# Reviewing a minibinder against a MerR-type domain

A methionine, on a helix flanked by arginines and leucines, marks this site on a bacterial HTH MerR-type domain-containing protein. All structures and changes in binding described here were predicted by computation, and none was confirmed by measurement.

Target sequence: MTSAKRIRLGKGLMKVGEIAEEAGVMPSTVKFYTEEGLLDVADRTLGGYRLYDRDKTIRRVIAIRAMTSRRLSLSELRPKRN

Starting 85-residue minibinder: NEIEKLLKELAKASEEDLPKTVKKLKKLLKRLAKGSEDDAEEAIASMRNFFQKNPGLDRKKKRALMKLYIFLYDLVEEAKEEENQ

A model of the two together, with the target as the first chain:
């Protein structure tokens, strides 16, 4: 882990792929939720990559999945694919 | 039941009236988030149940409802975090 990455994660700022991995969803799902206005981009890297608040964003992804699944409990929101 | 009435109003809202109904719901959700934990959790469950029982909602209404659900969920979680500090 680079020093810049460690500092960023210490501030609770995560990239799309990091959110996806922790929330158990595909990166395309995180991008889709962002485009629909359901997730907030907290900051951007110098290269323009989206940064998300870790705790707030993970909670939202879990909540969205719970809302959109008829029979999915919070325990069932963990990844079951790949 | 106040939340259920407003949710039904949201489902029937015209494009012009939808933002007004969203405002009413935001005010109600803020009040519920400051109330008892049981009331807030019941509101969360009611919104989830309404969303799932109304799959025919158009895309704008589904998006509005999802944003309101997230709004309430975040308010409740922020209140819990402040109590634990």
């Amino acid at each position: 882990m680079t020093s810049a990455k460690r500092i960023r994660l210490g501030k609770g700022l995560m990239k799309v792929g990091e959110i996806a991995e922790e929330a158990g969803v595909m990166p395309s799902t995180v991008k889709f939720y962002t485009e629909e206005g359901l997730l907030d981009v907290a900051d951007r890297t110098l290269g323009g990559y989206r940064l998300y608040d870790r705790d707030k964003t993970i909670r939202r992804v879990i909540a969205i999945r719970a809302m959109t699944s008829r029979r999915l409990s919070l325990s069932e929101l963990r990844p079951k694919r790949n | 039941n106040e939340i259920e009435k407003l949710l039904k109003e949201l489902a029937k809202a015209s494009e012009e009236d939808l933002p007004k109904t969203v405002k009413k719901l935001k005010k109600l959700l803020k009040r519920l988030a400051k109330g008892s934990e049981d009331d807030a959790e019941e509101a969360i469950a009611s919104m989830r149940n309404f969303f799932q029982k109304n799959p025919g909602l158009d895309r704008k209404k589904k998006r509005a409802l999802m944003k309101l659900y997230i709004f309430l969920y975040d308010l409740v979680e922020e209140a819990k975090e402040e109590e634990n500090q």

The binder met the target through helix 3 (including positions 48 to 52) and helix 4 (including positions 59 to 81). Its Arg48, Phe51, Leu65, Met66 and Tyr69 surrounded target Met67, while Asp74 and Glu81 paired with target Arg60 and Arg59. Below, target residues are labelled as such, and all others are the binder's.

## Variant 1

With Phe51 to Asn and Lys67 to Glu, predicted affinity was lower than that of the starting design. No reliable complex emerged. Phe51 had rested against target Met67 and Lys67 against target Gly37, so lost nonpolar cover or a new acid near target Glu36 could have been responsible.

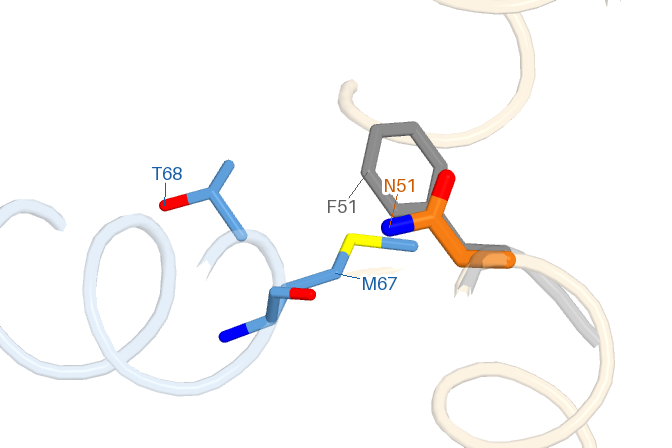
Phe51 to Asn, overlaid on the earlier pose by target Met67 and Thr68, with the old side chain gray, the new orange and target residues blue. Only one of the repeated predictions is pictured each time, with dashes for its possible hydrogen bonds; the text counts only contacts that most of the models share.

## Variant 2

Once Arg48 to Glu, Phe51 to Leu, Asp74 to Asn and Glu81 to Pro were made, the binder was predicted to bind more loosely. Its placement became uncertain. The substitutions removed the acids paired with target Arg59 and Arg60, altered side chains beside target Met67 and put proline in a helix.

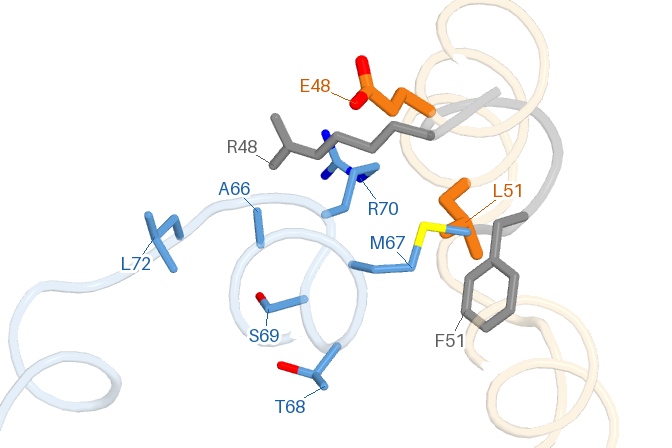
Arg48 to Glu and Phe51 to Leu near target Ala66, Met67 and Ser69.

## Variant 3

Predicted affinity was compromised for Gln52 to Glu, Asp74 to Met, Glu77 to Lys and Glu81 to Asp. No dependable pose was found. Gln52 had hydrogen-bonded to the backbone of target Met67 and Ser69, which glutamate cannot do as a donor. Met74 gave up a salt bridge, and Lys77 probably faced repulsion from target Arg59.

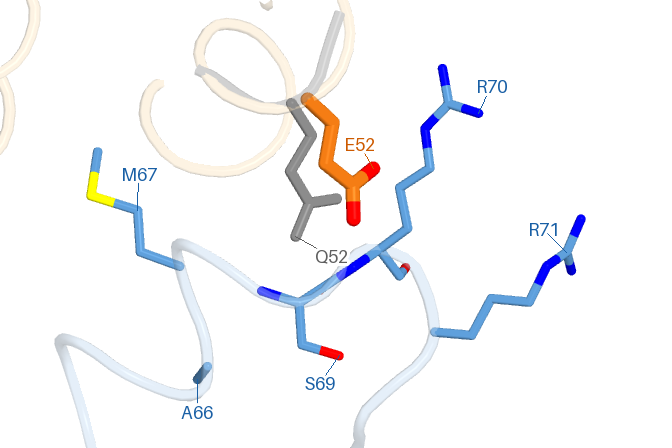
Gln52 to Glu, overlaid on the earlier pose by target Met67, Ser69 and Arg70.

## Variant 4

The variant with Asp74 to Glu and Glu77 to Asp seemingly had higher affinity in the model, and became the running best. The longer Glu74 kept the salt bridge to target Arg60 and also lay along it. Asp77 formed a salt bridge with target Arg59, which Glu77 had only touched. Acid length apparently mattered, though neither substitution was tested alone.

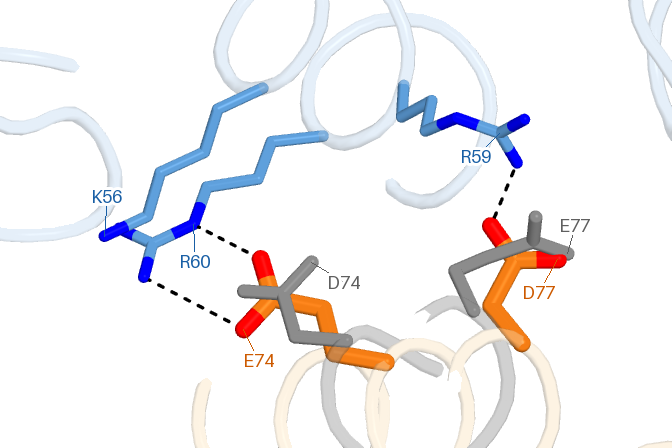
Asp74 to Glu and Glu77 to Asp with target Lys56, Arg59 and Arg60.

## Variant 5

With Leu65 to Ile, the binder was predicted to bind about as before. Leucine had sat against target Met67, whereas isoleucine only grazed it, suggesting a minor contact. Leu65 stayed.

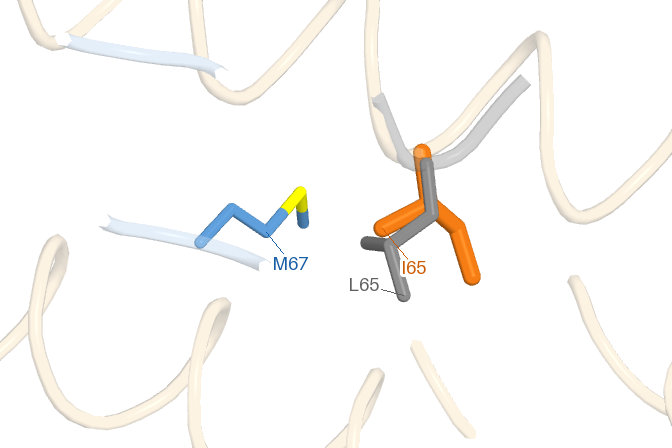
Leu65 to Ile beside target Met67.

## Variant 6

Computed affinity was essentially unaltered by Glu81 to Ser. In the running best, Glu81 already only brushed target Arg59, so a serine with no lasting contact probably sacrificed little. Glu81 stayed.

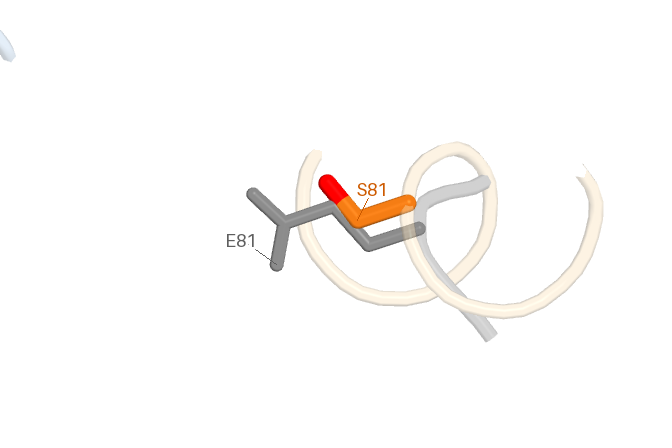
Glu81 to Ser, with the old binder overlaid on the new pose and no target residue close enough to draw.

## Variant 7

Arg48 to His with Tyr69 to Phe gave higher predicted affinity, and both were carried forward. His48 kept a hydrogen bond to the backbone of target Ser69, lost one to target Ala66 and added contact with target Leu72. Phe69 covered target Ala63 and Met67 as tyrosine had, without a hydroxyl to accommodate. Nearby, Glu41 and Ile44 reached target Leu72, Leu74 and Leu77 between them, so a broader nonpolar interface may explain the gain.

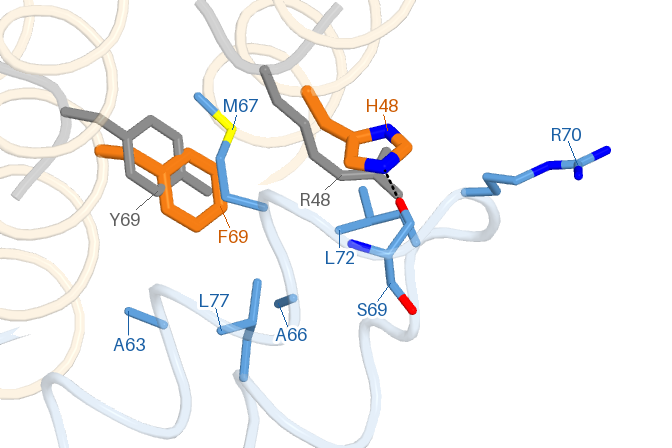
Arg48 to His and Tyr69 to Phe with target Ala63, Met67, Ser69 and Leu72.

## Variant 8

Once Arg63 to Ser and Ile70 to Tyr were introduced, modelled binding was looser. Serine was too short to keep the salt bridge with target Glu36. Tyr70 still met target Arg60 and Ile64, but traded packing against target Leu38 for a hydrogen bond to its backbone, which apparently did not compensate.

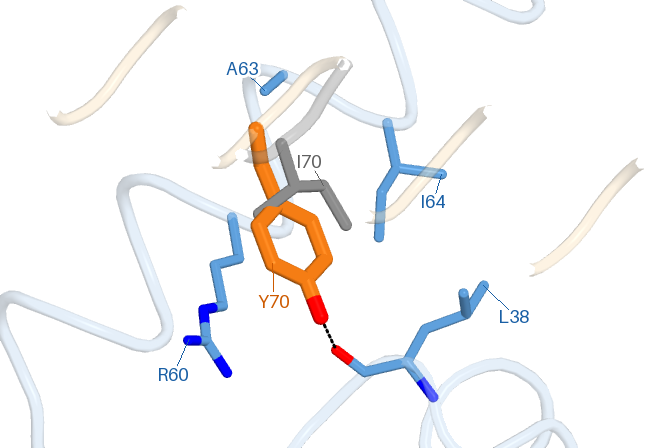
Ile70 to Tyr among target Leu38, Arg60 and Ile64.

## Variant 9

Predicted affinity was severely compromised for Glu37 to Met, Glu41 to Lys, Phe69 to His and Ile70 to Leu. Position 37 stayed off the interface, and Leu70 kept isoleucine's partners. Lys41 lost both target Leu74 and the salt bridge to target Arg78, while the more polar His69 lost target Ala63, making these the likelier causes.

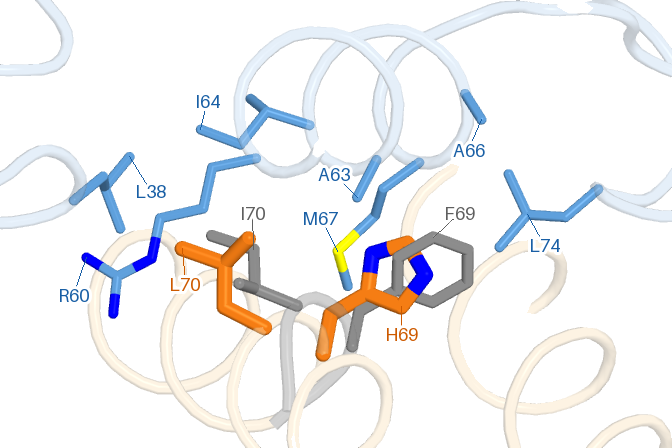
Ile70 to Leu and Phe69 to His near target Leu38, Ala63, Ile64 and Met67.

## Variant 10

The variant with His48 to Tyr, Arg63 to Gln, Ile70 to Asp and Asp77 to His had far lower predicted affinity. It could not be placed reliably. It removed the charges paired with target Glu36 and Arg59, enlarged the ring by target Ser69 and put an acid where isoleucine had met target Leu38 and Ile64.

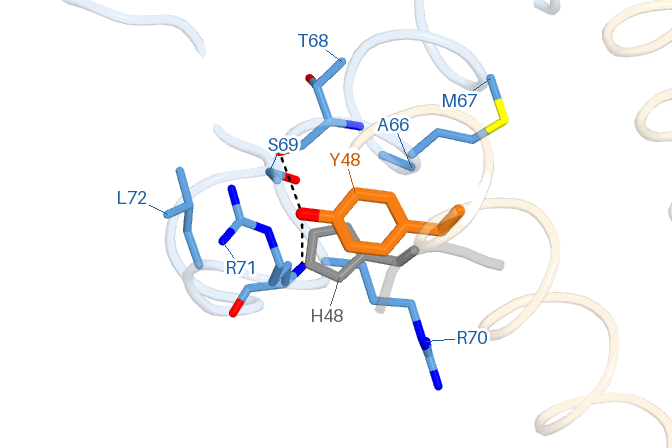
His48 to Tyr near target Met67, Ser69 and Leu72.

## Variant 11

With Gln52 to His and Met66 to Ile, the binder was expected to bind much as before, and neither was kept. His52 preserved glutamine's backbone hydrogen bonds and added contact with target Thr68 and Arg70. Ile66 held target Leu38 and Ile64 but lost target Met67. Both positions seemed tolerant.

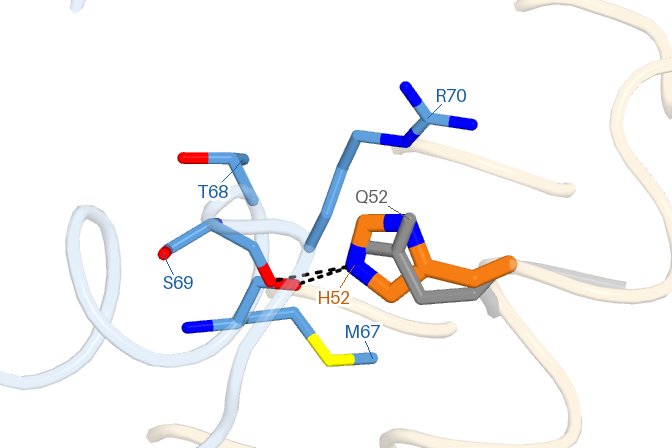
Gln52 to His along target Met67, Thr68, Ser69 and Arg70.

## Variant 12

Computed affinity was reduced by Arg63 to Lys with Phe69 to Trp. Lysine kept the salt bridge to target Glu36. Tryptophan kept phenylalanine's partners, reached target Ala66 and hydrogen-bonded to the backbone of target Ala63. These contacts did not explain the decline.

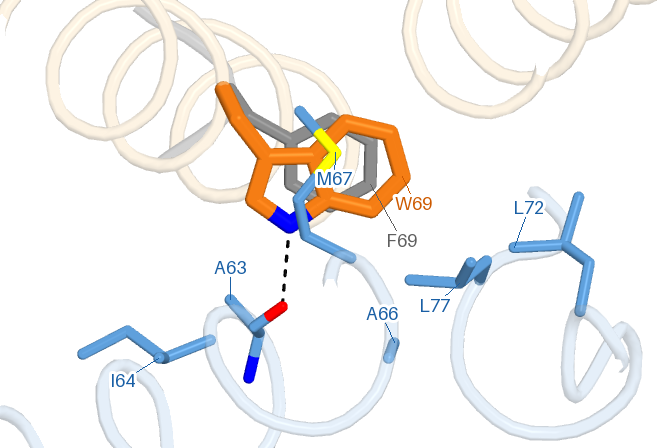
Phe69 to Trp against target Ala63, Ala66 and Met67.

## Variant 13

Glu41 to Asp, His48 to Glu, Gln52 to Asp and Tyr73 to Met together gave far lower predicted affinity. No credible pose remained. Acids at 48 and 52 could not donate hydrogen bonds to the backbone around target Ser69, and Asp41 may have fallen short of target Arg78. The ring touching target Arg59, Ala63 and Leu77 was also gone.

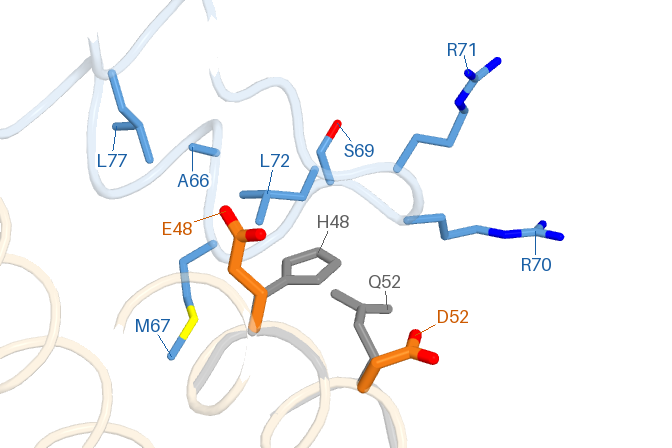
His48 to Glu and Gln52 to Asp, overlaid on the earlier pose by target Met67, Ser69 and Leu72.

## Variant 14

Once Ala45 to Arg was made in helix 3, predicted binding was tighter, and this became the running best. Alanine had skimmed target Leu72, and arginine only lightly touched target Leu72 and Leu74. Elsewhere, Asp77 gained target Pro79 and Ile44 lost target Leu77. These small shifts left the gain largely unexplained.

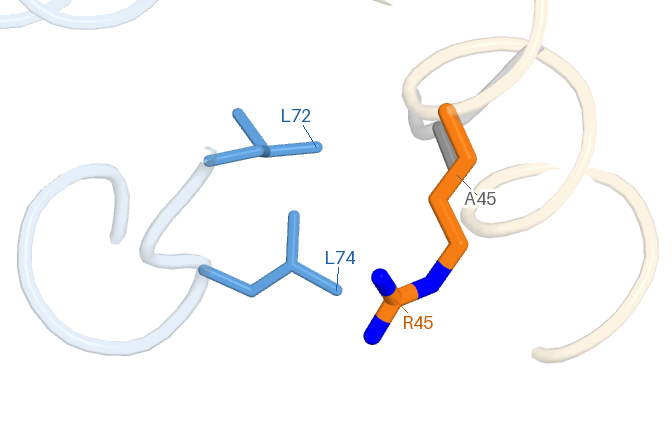
Ala45 to Arg near target Leu72 and Leu74.

## Variant 15

Predicted affinity was about unaltered for Phe51 to Tyr, Gln52 to His, Tyr73 to Ser and Glu74 to Asp, so none was kept. Tyr51 still met target Met67, His52 retained the backbone hydrogen bonds, and Asp74 paired with target Arg60. Ser73 gave up most of tyrosine's contacts, hinting that a ring was dispensable there.

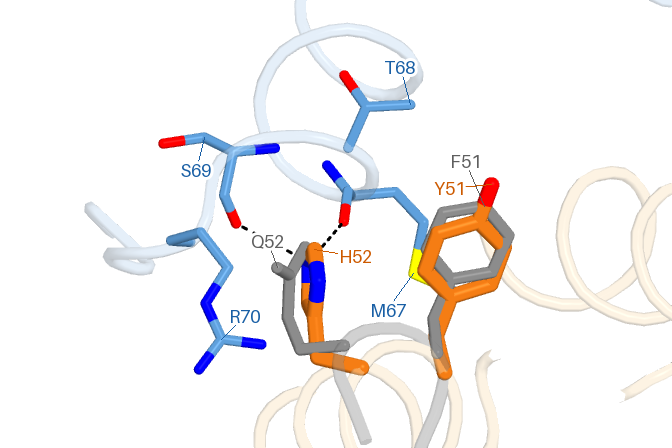
Gln52 to His and Phe51 to Tyr with target Met67, Thr68, Ser69 and Arg70.

## Variant 16

The Phe69 to Leu variant had far lower predicted affinity than the running best. This substitution alone left the complex without a trustworthy pose. Leucine is also nonpolar, so the cover over target Ala63 and Met67 probably depended on the ring's size and flat shape.

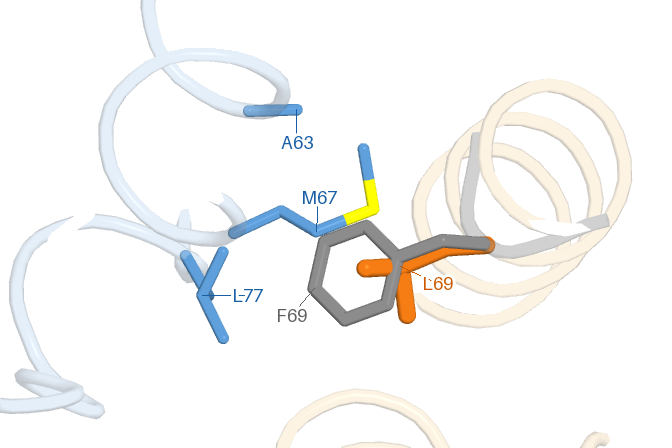
Phe69 to Leu near target Ala63, Met67 and Leu77.

## Variant 17

With Ile44 to Leu, Phe51 to Leu, Met66 to Ile and Tyr73 to Val, the binder was predicted to bind far more tightly, and all were kept. Position 44 moved from target Leu72 to Leu74, Leu51 retained target Met67, and Ile66 retained target Leu38 and Ile64. Val73 kept nonpolar contact with target Ala63 and Leu77, while Phe69 gained target Leu72. Smaller side chains may have allowed a closer fit, though no substitution could be credited alone.

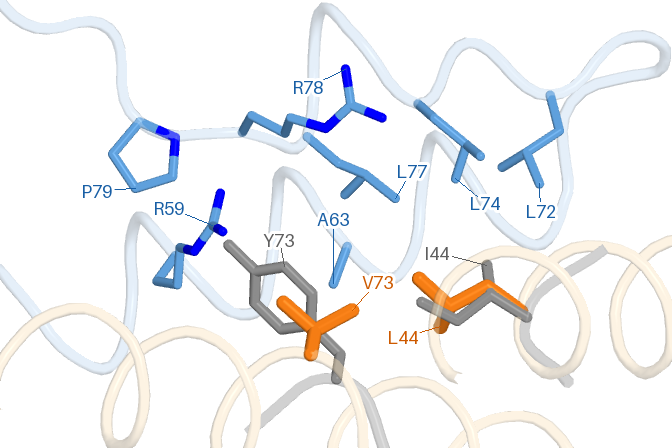
Tyr73 to Val and Ile44 to Leu with target Ala63, Leu72, Leu74 and Leu77.

## What the predictions favor

Variant 17 was the overall best, combining the substitutions of variants 4, 7, 14 and 17. It had a confidently modelled interface and far better predicted binding than the start.

Final sequence: NEIEKLLKELAKASEEDLPKTVKKLKKLLKRLAKGSEDDAEEALRSMHNFLQKNPGLDRKKKRALIKLFIFLVELVDEAKEEENQ

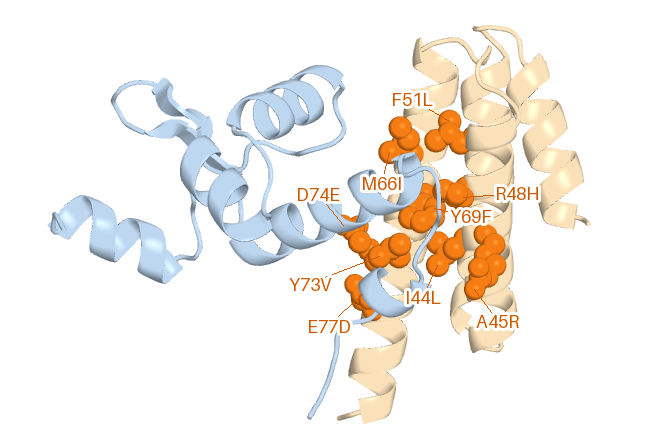
The final complex, with the target pale blue, the binder pale orange and side chains that differ from the start as orange spheres.

The predictions favored a nonpolar center built on Phe69, covering target Ala63, Met67, Leu72 and Leu77. Aliphatic side chains at 44, 51, 65, 66, 70 and 73 surrounded it, with Arg45 lying along target Leu72 and Leu74. Positions 48 and 52 suited hydrogen-bond donors, such as histidine and glutamine, facing the backbone of target Ser69.

Around this center, the models favored complementary charges: Glu41 for target Arg78, Glu74 for target Arg60, Asp77 for target Arg59, and Arg59 and Arg63 for target Glu36.

The clearest thing to avoid was leucine at 69. Histidine or tryptophan there, acids at 48, 52 or 70, and removal of the paired charges also accompanied weaker predicted binding, although only in combination with other substitutions.